# Editing a nanobody against an Actinomycetes DUF3846 protein

The target is a DUF3846 domain-containing protein from Actinomycetes, and the sequence used here may be one domain of it.

Target sequence: MSIAFVLTTDDDIREVELPPPGGTRPAVCCEINARLLDVVRLTTRLDMWIDVEGHDVKPVNRVATALARRHGYTWQNYHGDVLLCGVNGDGDTIGLTREQTVGMLTHLLDVVT

The site combines a largely hydrophobic helical surface with neighboring strands and a loop that carry several acidic residues.

Starting nanobody: EVQLVESGGGLVQPGGSLRLSCAASGFTRSPLNMGWFRQAPGQEREFVALIIEIVDRTDYSDSARGRFTISRDNAKNTVYLQMNSLKPEDTGVYFCAAGNSLRYNDAEAYKYWGQGTQVTVSS

In silico complex, binder last:
């Protein structure tokens, strides 16, 4: 099982296990309480899943917004809980590597402190 | 069930040292943060020290920096606070805390707390 992270609107981080291939969207919908999903490609190997409907109904996620800005997405805020995961060369959703996890957490801790 | 159990408090003279321990049990997944807060009578709990093992990071309040050292023994699932050069203003109840918040110096962001151990610095 592959590991992803949910970043919450309350500045919490939660590990989640990704299901086998084919179960990704339903699992993400459940984890971030979303009906419709979009993906923000932070790098060629790192995706942030978001609630498409979150903009008007959910609070700003300042941690997710800061992470997106670090990767060049500087023109909007992101709303609601988000899920971070890796992506392989075939476009499949995979778990985060240890290097990705360390880099992400190091940045996020600097943002909120 | 999650438990945090502190030990190592006591009475010490100014300039002395103490080592606090916090034994953790019952976690299904290791918490992001483990740390120490302290509380003097009539005051709010204040941040003392924090360890985030996955990124190999520690942090300290201004009053603790340079005098206190936080560390962790993963084999024993125990966090330590070595307190040196103690001052009367360090007197208080020291609490171990654990949580998953990126706001690690905010006591309200922690879900799990120990019962506390008394540290008294007095001549």
């Amino acid at each position: 099982m592959s590991i992803a992270f949910v970043l919450t609107t309350d500045d919490d981080i939660r590990e989640v296990e990704l299901p086998p291939p084919g179960g990704t969207r339903p699992a993400v919908c459940c984890e971030i309480n979303a009906r419709l999903l979009d993906v923000v490609r932070l790098t060629t190997r790192l995706d942030m899943w978001i609630d498409v409907e979150g903009h008007d109904v959910k609070p700003v996620n300042r941690v997710a917004t800061a992470l997106a800005r670090r990767h060049g997405y500087t023109w909007q805020n992101y709303h609601g809980d988000v899920l971070l995961c890796g992506v392989n060369g075939d476009g499949d959703t995979i778990g985060l590597t240890r290097e990705q996890t360390v880099g992400m957490l190091t940045h996020l801790l600097d943002v909120v402190t | 069930e999650v438990q945090l159990v502190e030990s190592g408090g006591g009475l010490v003279q100014p300039g002395g040292s103490l080592r606090l321990s916090c034994a953790a049990s019952g976690f299904t997944r290791s918490p992001l943060n483990m740390g120490w807060f302290r509380q003097a009578p009539g005051q709010e709990r204040e941040f003392v020290a924090l360890i985030i093992e996955i990124v190999d990071r520690t942090d300290y309040s201004d009053s603790a920096r340079g005098r206190f050292t936080i560390s962790r023994d993963n084999a024993k699932n125990t966090v330590y606070l070595q307190m040196n050069s103690l001052k009367p203003e360090d007197t208080g109840v020291y609490f171990c805390a654990a949580g998953n918040s990126l706001r690690y110096n905010d006591a309200e962001a922690y879900k799990y707390w120990g019962q506390g151990t008394q540290v008294t610095v007095s001549s």

Numbering runs sequentially along each chain and follows no antibody scheme. Every structure and outcome here reflects how a computational model sees the interface, and none is a laboratory measurement.

At the start, binder L32, I54 and V55 gather around target L105, while binder I52, R57, L102 and Y104 surround target L109. In CDR3, the backbones of N100 and L102 hydrogen-bond to those of target I13 and D11. Three binder arginines form salt bridges: R29 with target E15 and E17, R57 with D110, and R103 with D11. Each candidate is compared with the incumbent, the best design so far.

## Candidate 1: L32W+I54V+R103L

L32W+I54V+R103L is predicted to bind far worse than the starting design. The edits resize two side chains resting on target L105 and remove the salt bridge to target D11. The variant cannot be placed reliably, so its contacts are unknown, and no single edit can be blamed.

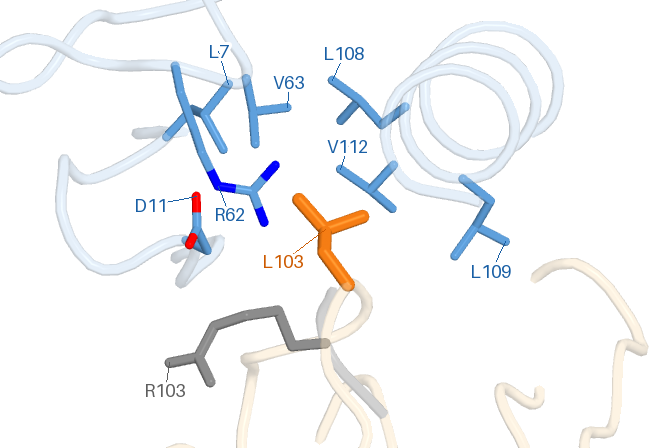
Binder R103L near target D11, V63 and V112, with the old side chain gray, the new one orange and target residues blue. In every panel, a dashed line is a polar contact in that particular model; the text counts only contacts that most of the models share.

## Candidate 2: D56G

D56G leaves predicted binding about level, and the incumbent stays. Neither aspartate nor glycine keeps a contact with the target, which may explain why this CDR2 side chain can go.

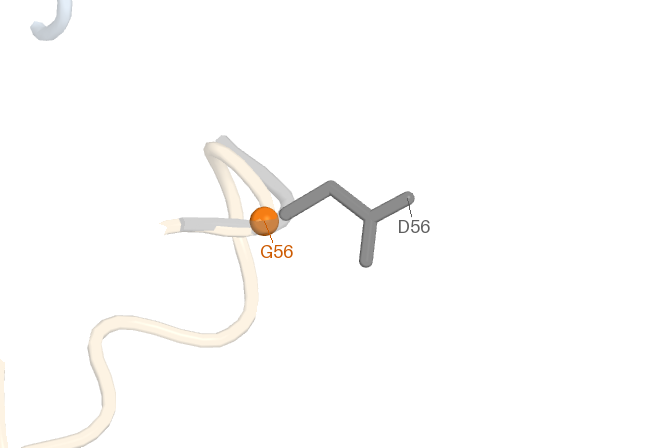
Binder D56G, with no target residue near enough to draw.

## Candidate 3: V55S

V55S is a large predicted loss. Valine sits against target V102 and L105, whereas the serine variant has no dependable pose. A smaller, polar side chain probably covers this hydrophobic patch poorly.

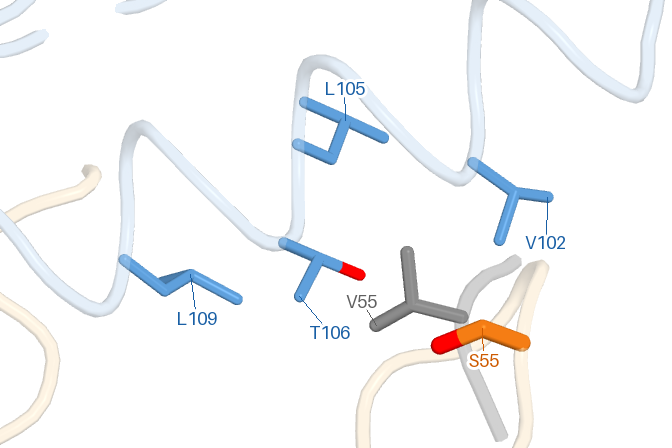
Binder V55S beside target V102, L105, T106 and L109.

## Candidate 4: V55R

V55R also comes out far behind in the prediction, with its placement uncertain. Since both small serine and long, charged arginine fare badly, target V102 and L105 seem to suit a compact, nonpolar partner.

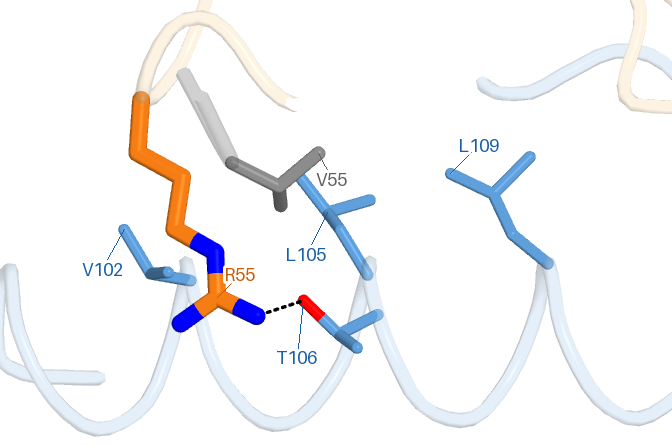
Binder V55R with target V102, L105, T106 and L109.

## Candidate 5: R29N+I54Q+S101K

R29N+I54Q+S101K is predicted to diminish binding. It removes the charge paired with target E15 and E17, makes a contact residue for target L105 polar, and puts lysine where serine grazes target D11 and D12. Any of these could matter, and no clear pose emerges.

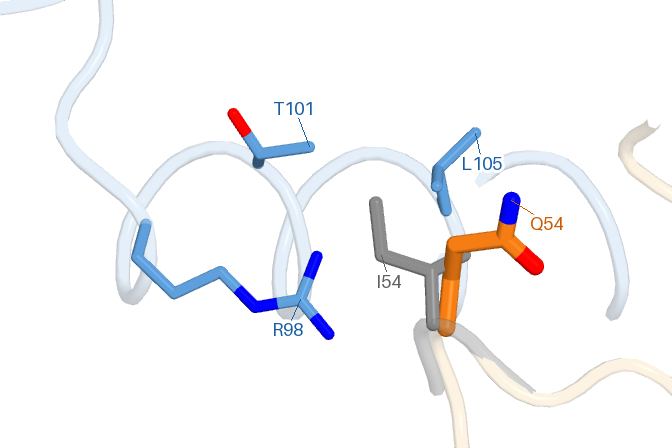
Binder I54Q near target R98, T101 and L105.

## Candidate 6: R103E

R103E is predicted to bind much worse. The arginine that pairs with target D11 becomes an acid, and the complex is no longer well defined. Repulsion from target D10, D11 and D12 plausibly adds to the cost of losing the salt bridge.

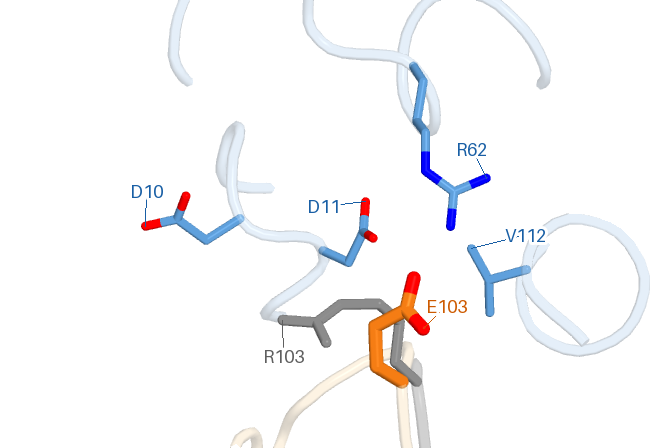
Binder R103E, overlaid on the earlier design's pose, with target D10, D11, R62 and V112.

## Candidate 7: R57Y+N100D+L102H

R57Y+N100D+L102H brings a large predicted loss and no trustworthy pose. In the incumbent, L102 nestles among target V63, L108, L109 and V112, a setting likely to disfavor polar histidine. The other edits remove the salt bridge to target D110 and add an acid beside an acidic strand, so the cause may be shared.

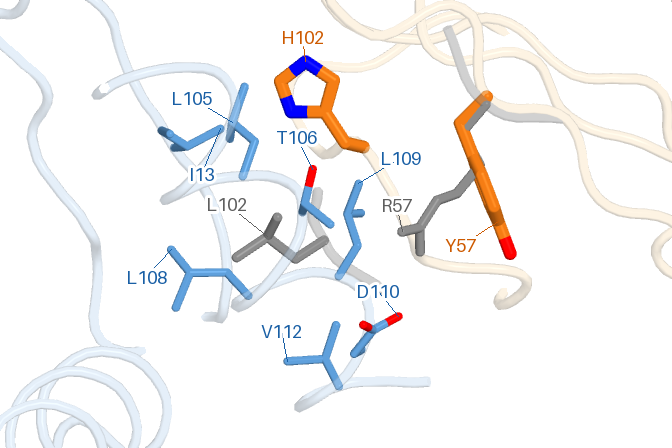
Binder L102H and R57Y, superimposed on the earlier pose, with target I13, L108, L109, D110 and V112.

## Candidate 8: I54M+R57H+R103F

I54M+R57H+R103F comes out behind in the prediction. Methionine keeps the partner of target L105 hydrophobic, but the arginines that pair with target D110 and D11 are both gone. The rings may be poor substitutes for those charges, though no reliable geometry is available to check.

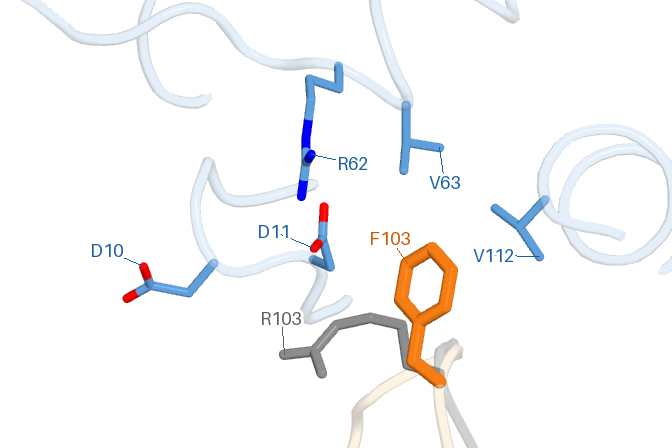
Binder R103F near target D10, D11, R62, V63 and V112.

## Candidate 9: V55P

V55P is predicted to bind worse, though the drop is smaller than with serine or arginine. Its pose is again unresolved. Proline keeps some nonpolar surface for target V102 and L105, but its ring may fit less well than valine or constrain CDR2.

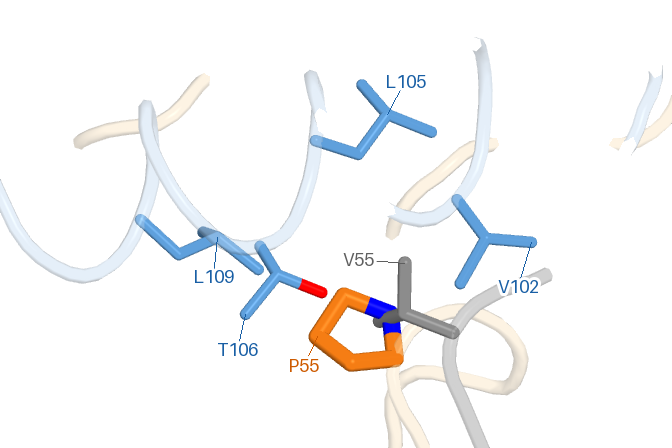
Binder V55P alongside target V102, L105, T106 and L109.

## Candidate 10: Y104Q

Y104Q makes little difference to predicted binding and is not kept. Tyrosine touches target L109 and T113, while glutamine retains only L109. The aromatic ring and its extra contact therefore appear dispensable.

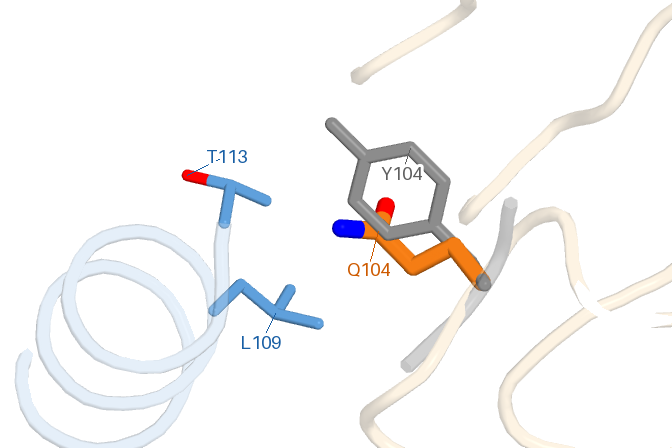
Binder Y104Q with target L109 and T113.

## Candidate 11: I52N+I54W+Y104R

I52N+I54W+Y104R is a predicted loss. Binder W54 extends its packing from target L105 to F5 and T101, but binder N52 only brushes target L109, and binder R104 keeps L109 while losing T113. Poorer hydrophobic cover of target L109 may outweigh the tryptophan's wider reach, although the edits are not separated.

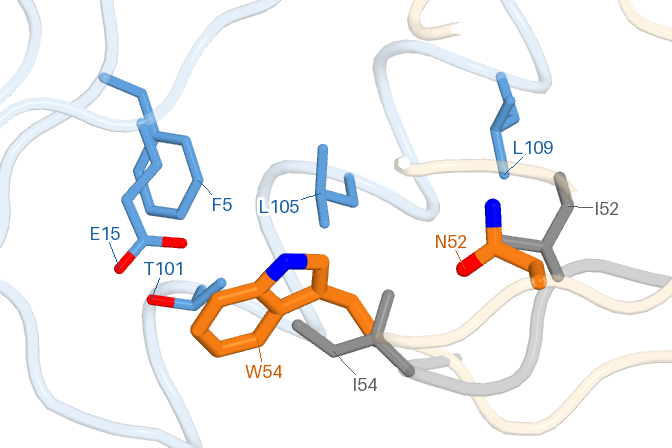
Binder I54W and I52N with target F5, T101, L105 and L109.

## Candidate 12: I52Y+R57Y+R103D

I52Y+R57Y+R103D is predicted to diminish binding sharply, leaving no settled pose. Two residues lying on target L109 become bulky tyrosines, and the charges paired with target D110 and D11 disappear. The acid at binder position 103 echoes R103E, but the tyrosines may contribute too.

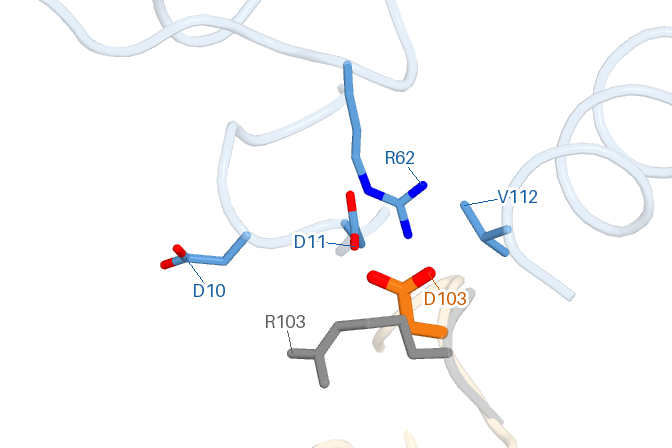
Binder R103D, placed on the earlier design's pose, with target D10, D11, R62 and V112.

## Candidate 13: T58I

T58I comes out about even in the prediction, so the starting design remains the incumbent. As at binder position 56, neither side chain engages the target consistently.

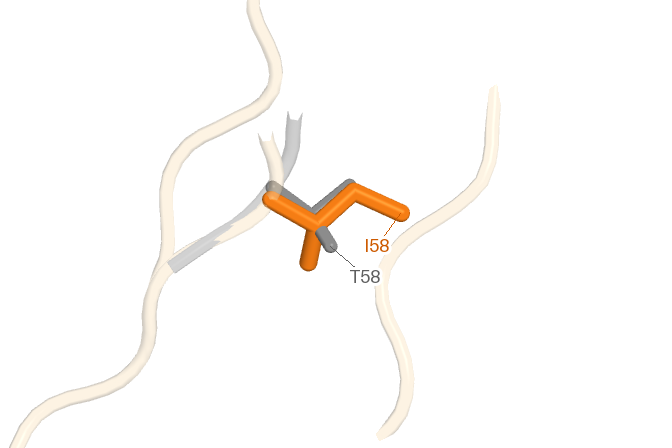
Binder T58I, with no target residue within drawing range.

## Candidate 14: N100S+S101N+A109K

N100S+S101N+A109K is predicted to boost binding, and all three edits pass into the new incumbent. Binder S100 preserves the backbone hydrogen bond to target I13. Where serine barely reaches the target, binder N101 rests against target D11 and hydrogen-bonds to D12 and the backbone of D10. Binder K109 forms a salt bridge with target D10, where alanine has no lasting contact. Meanwhile, binder L102 trades packing on target D11 for I13.

Added hydrogen bonds and positive charge both suit this acidic stretch, but this candidate alone cannot divide the credit.

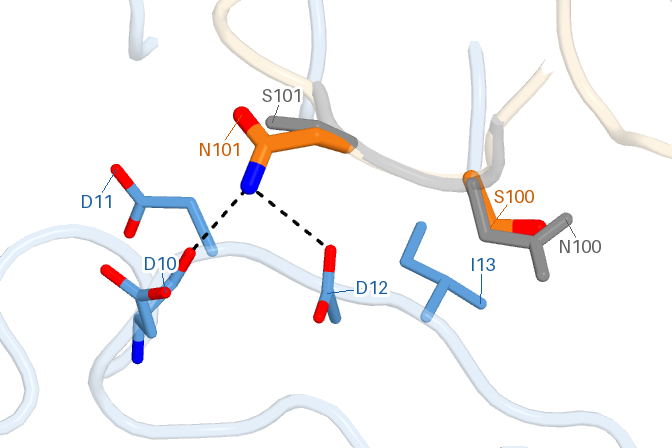
Binder S101N and N100S beside target D10, D11, D12 and I13.

## Candidate 15: N101S

The reversion N101S leaves predicted binding essentially unchanged, and the incumbent keeps N101. Serine still hydrogen-bonds to target D12 but gives up the contacts with D10 and D11. Among other shifts, binder L102 loses its backbone bond to target D11, and binder I54 moves from target L105 to T101.

Asparagine thus seems unnecessary for the preceding gain. That points to S100, K109 or both, with the lysine's salt bridge a plausible but unisolated cause.

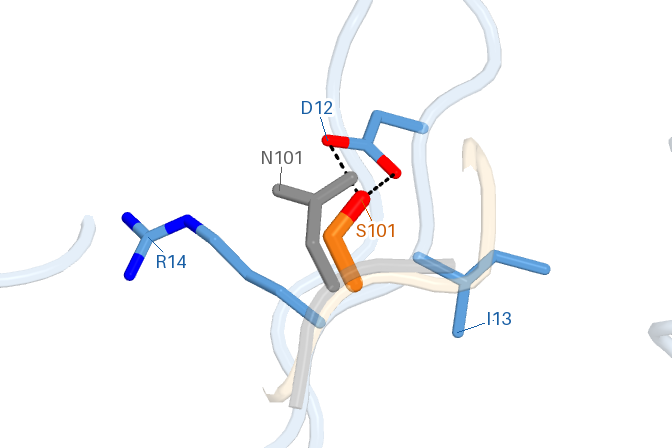
Binder N101S, with the old binder overlaid on the new pose, near target D12, I13 and R14.

## Candidate 16: N105R

N105R is predicted to bind better and joins the incumbent. Neither asparagine nor arginine holds a target contact, so direct contacts do not explain the gain. Elsewhere, binder R29 shifts its packing from target E15 to I3, binder L32 reaches target F5, and binder S100 hydrogen-bonds to target E15. Binder N101 lets go of target D10 and D11. Longer-range attraction to the acidic surface or a change in CDR3 shape could be responsible.

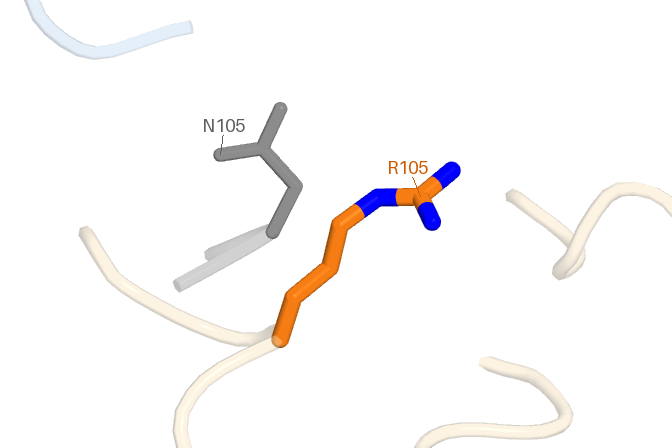
Binder N105R, with no target residue close enough to show.

## The resulting design

The best design overall carries N100S+S101N+N105R+A109K. It is predicted to bind far better than the start, with moderate confidence in the modelled interface.

Final nanobody: EVQLVESGGGLVQPGGSLRLSCAASGFTRSPLNMGWFRQAPGQEREFVALIIEIVDRTDYSDSARGRFTISRDNAKNTVYLQMNSLKPEDTGVYFCAAGSNLRYRDAEKYKYWGQGTQVTVSS

In this model, binder R57, K109 and E53 form salt bridges with target D110, D10 and R98, respectively. Binder R103 now lies against target D11 and D12 and hydrogen-bonds to the backbone of D10.

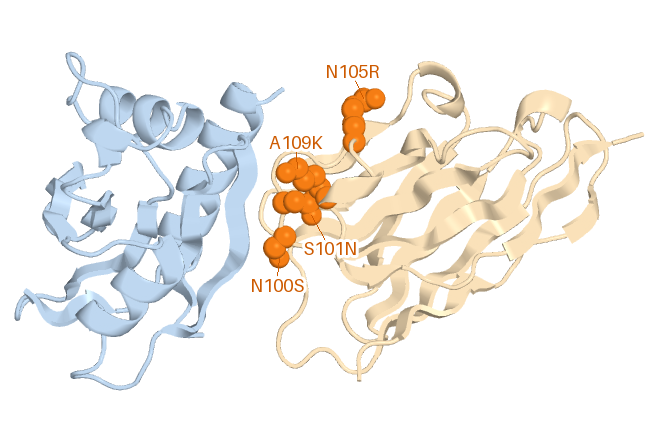
The whole final complex, with the target pale blue, the binder pale orange and side chains that differ from the start as orange spheres.

## What this target wants from a binder

The predictions favor nonpolar cover for the target helix around V102, L105 and L109. The clearest case is binder V55, which outperforms serine, arginine and proline. Binder L32, I52, I54 and L102 supply further aliphatic packing, although their replacements appear only in combined edits.

They also favor positive charge toward the target's acids: arginine at binder position 103, probably R57 and K109 as well, and R105 despite its lack of direct contact. Small polar residues suit binder positions 100 and 101, while positions 56, 58 and 104 each tolerate the single edit tried. The changes to avoid are an acid at binder position 103, a polar residue or proline at 55 and, less certainly, polar replacements in the rest of the hydrophobic cluster.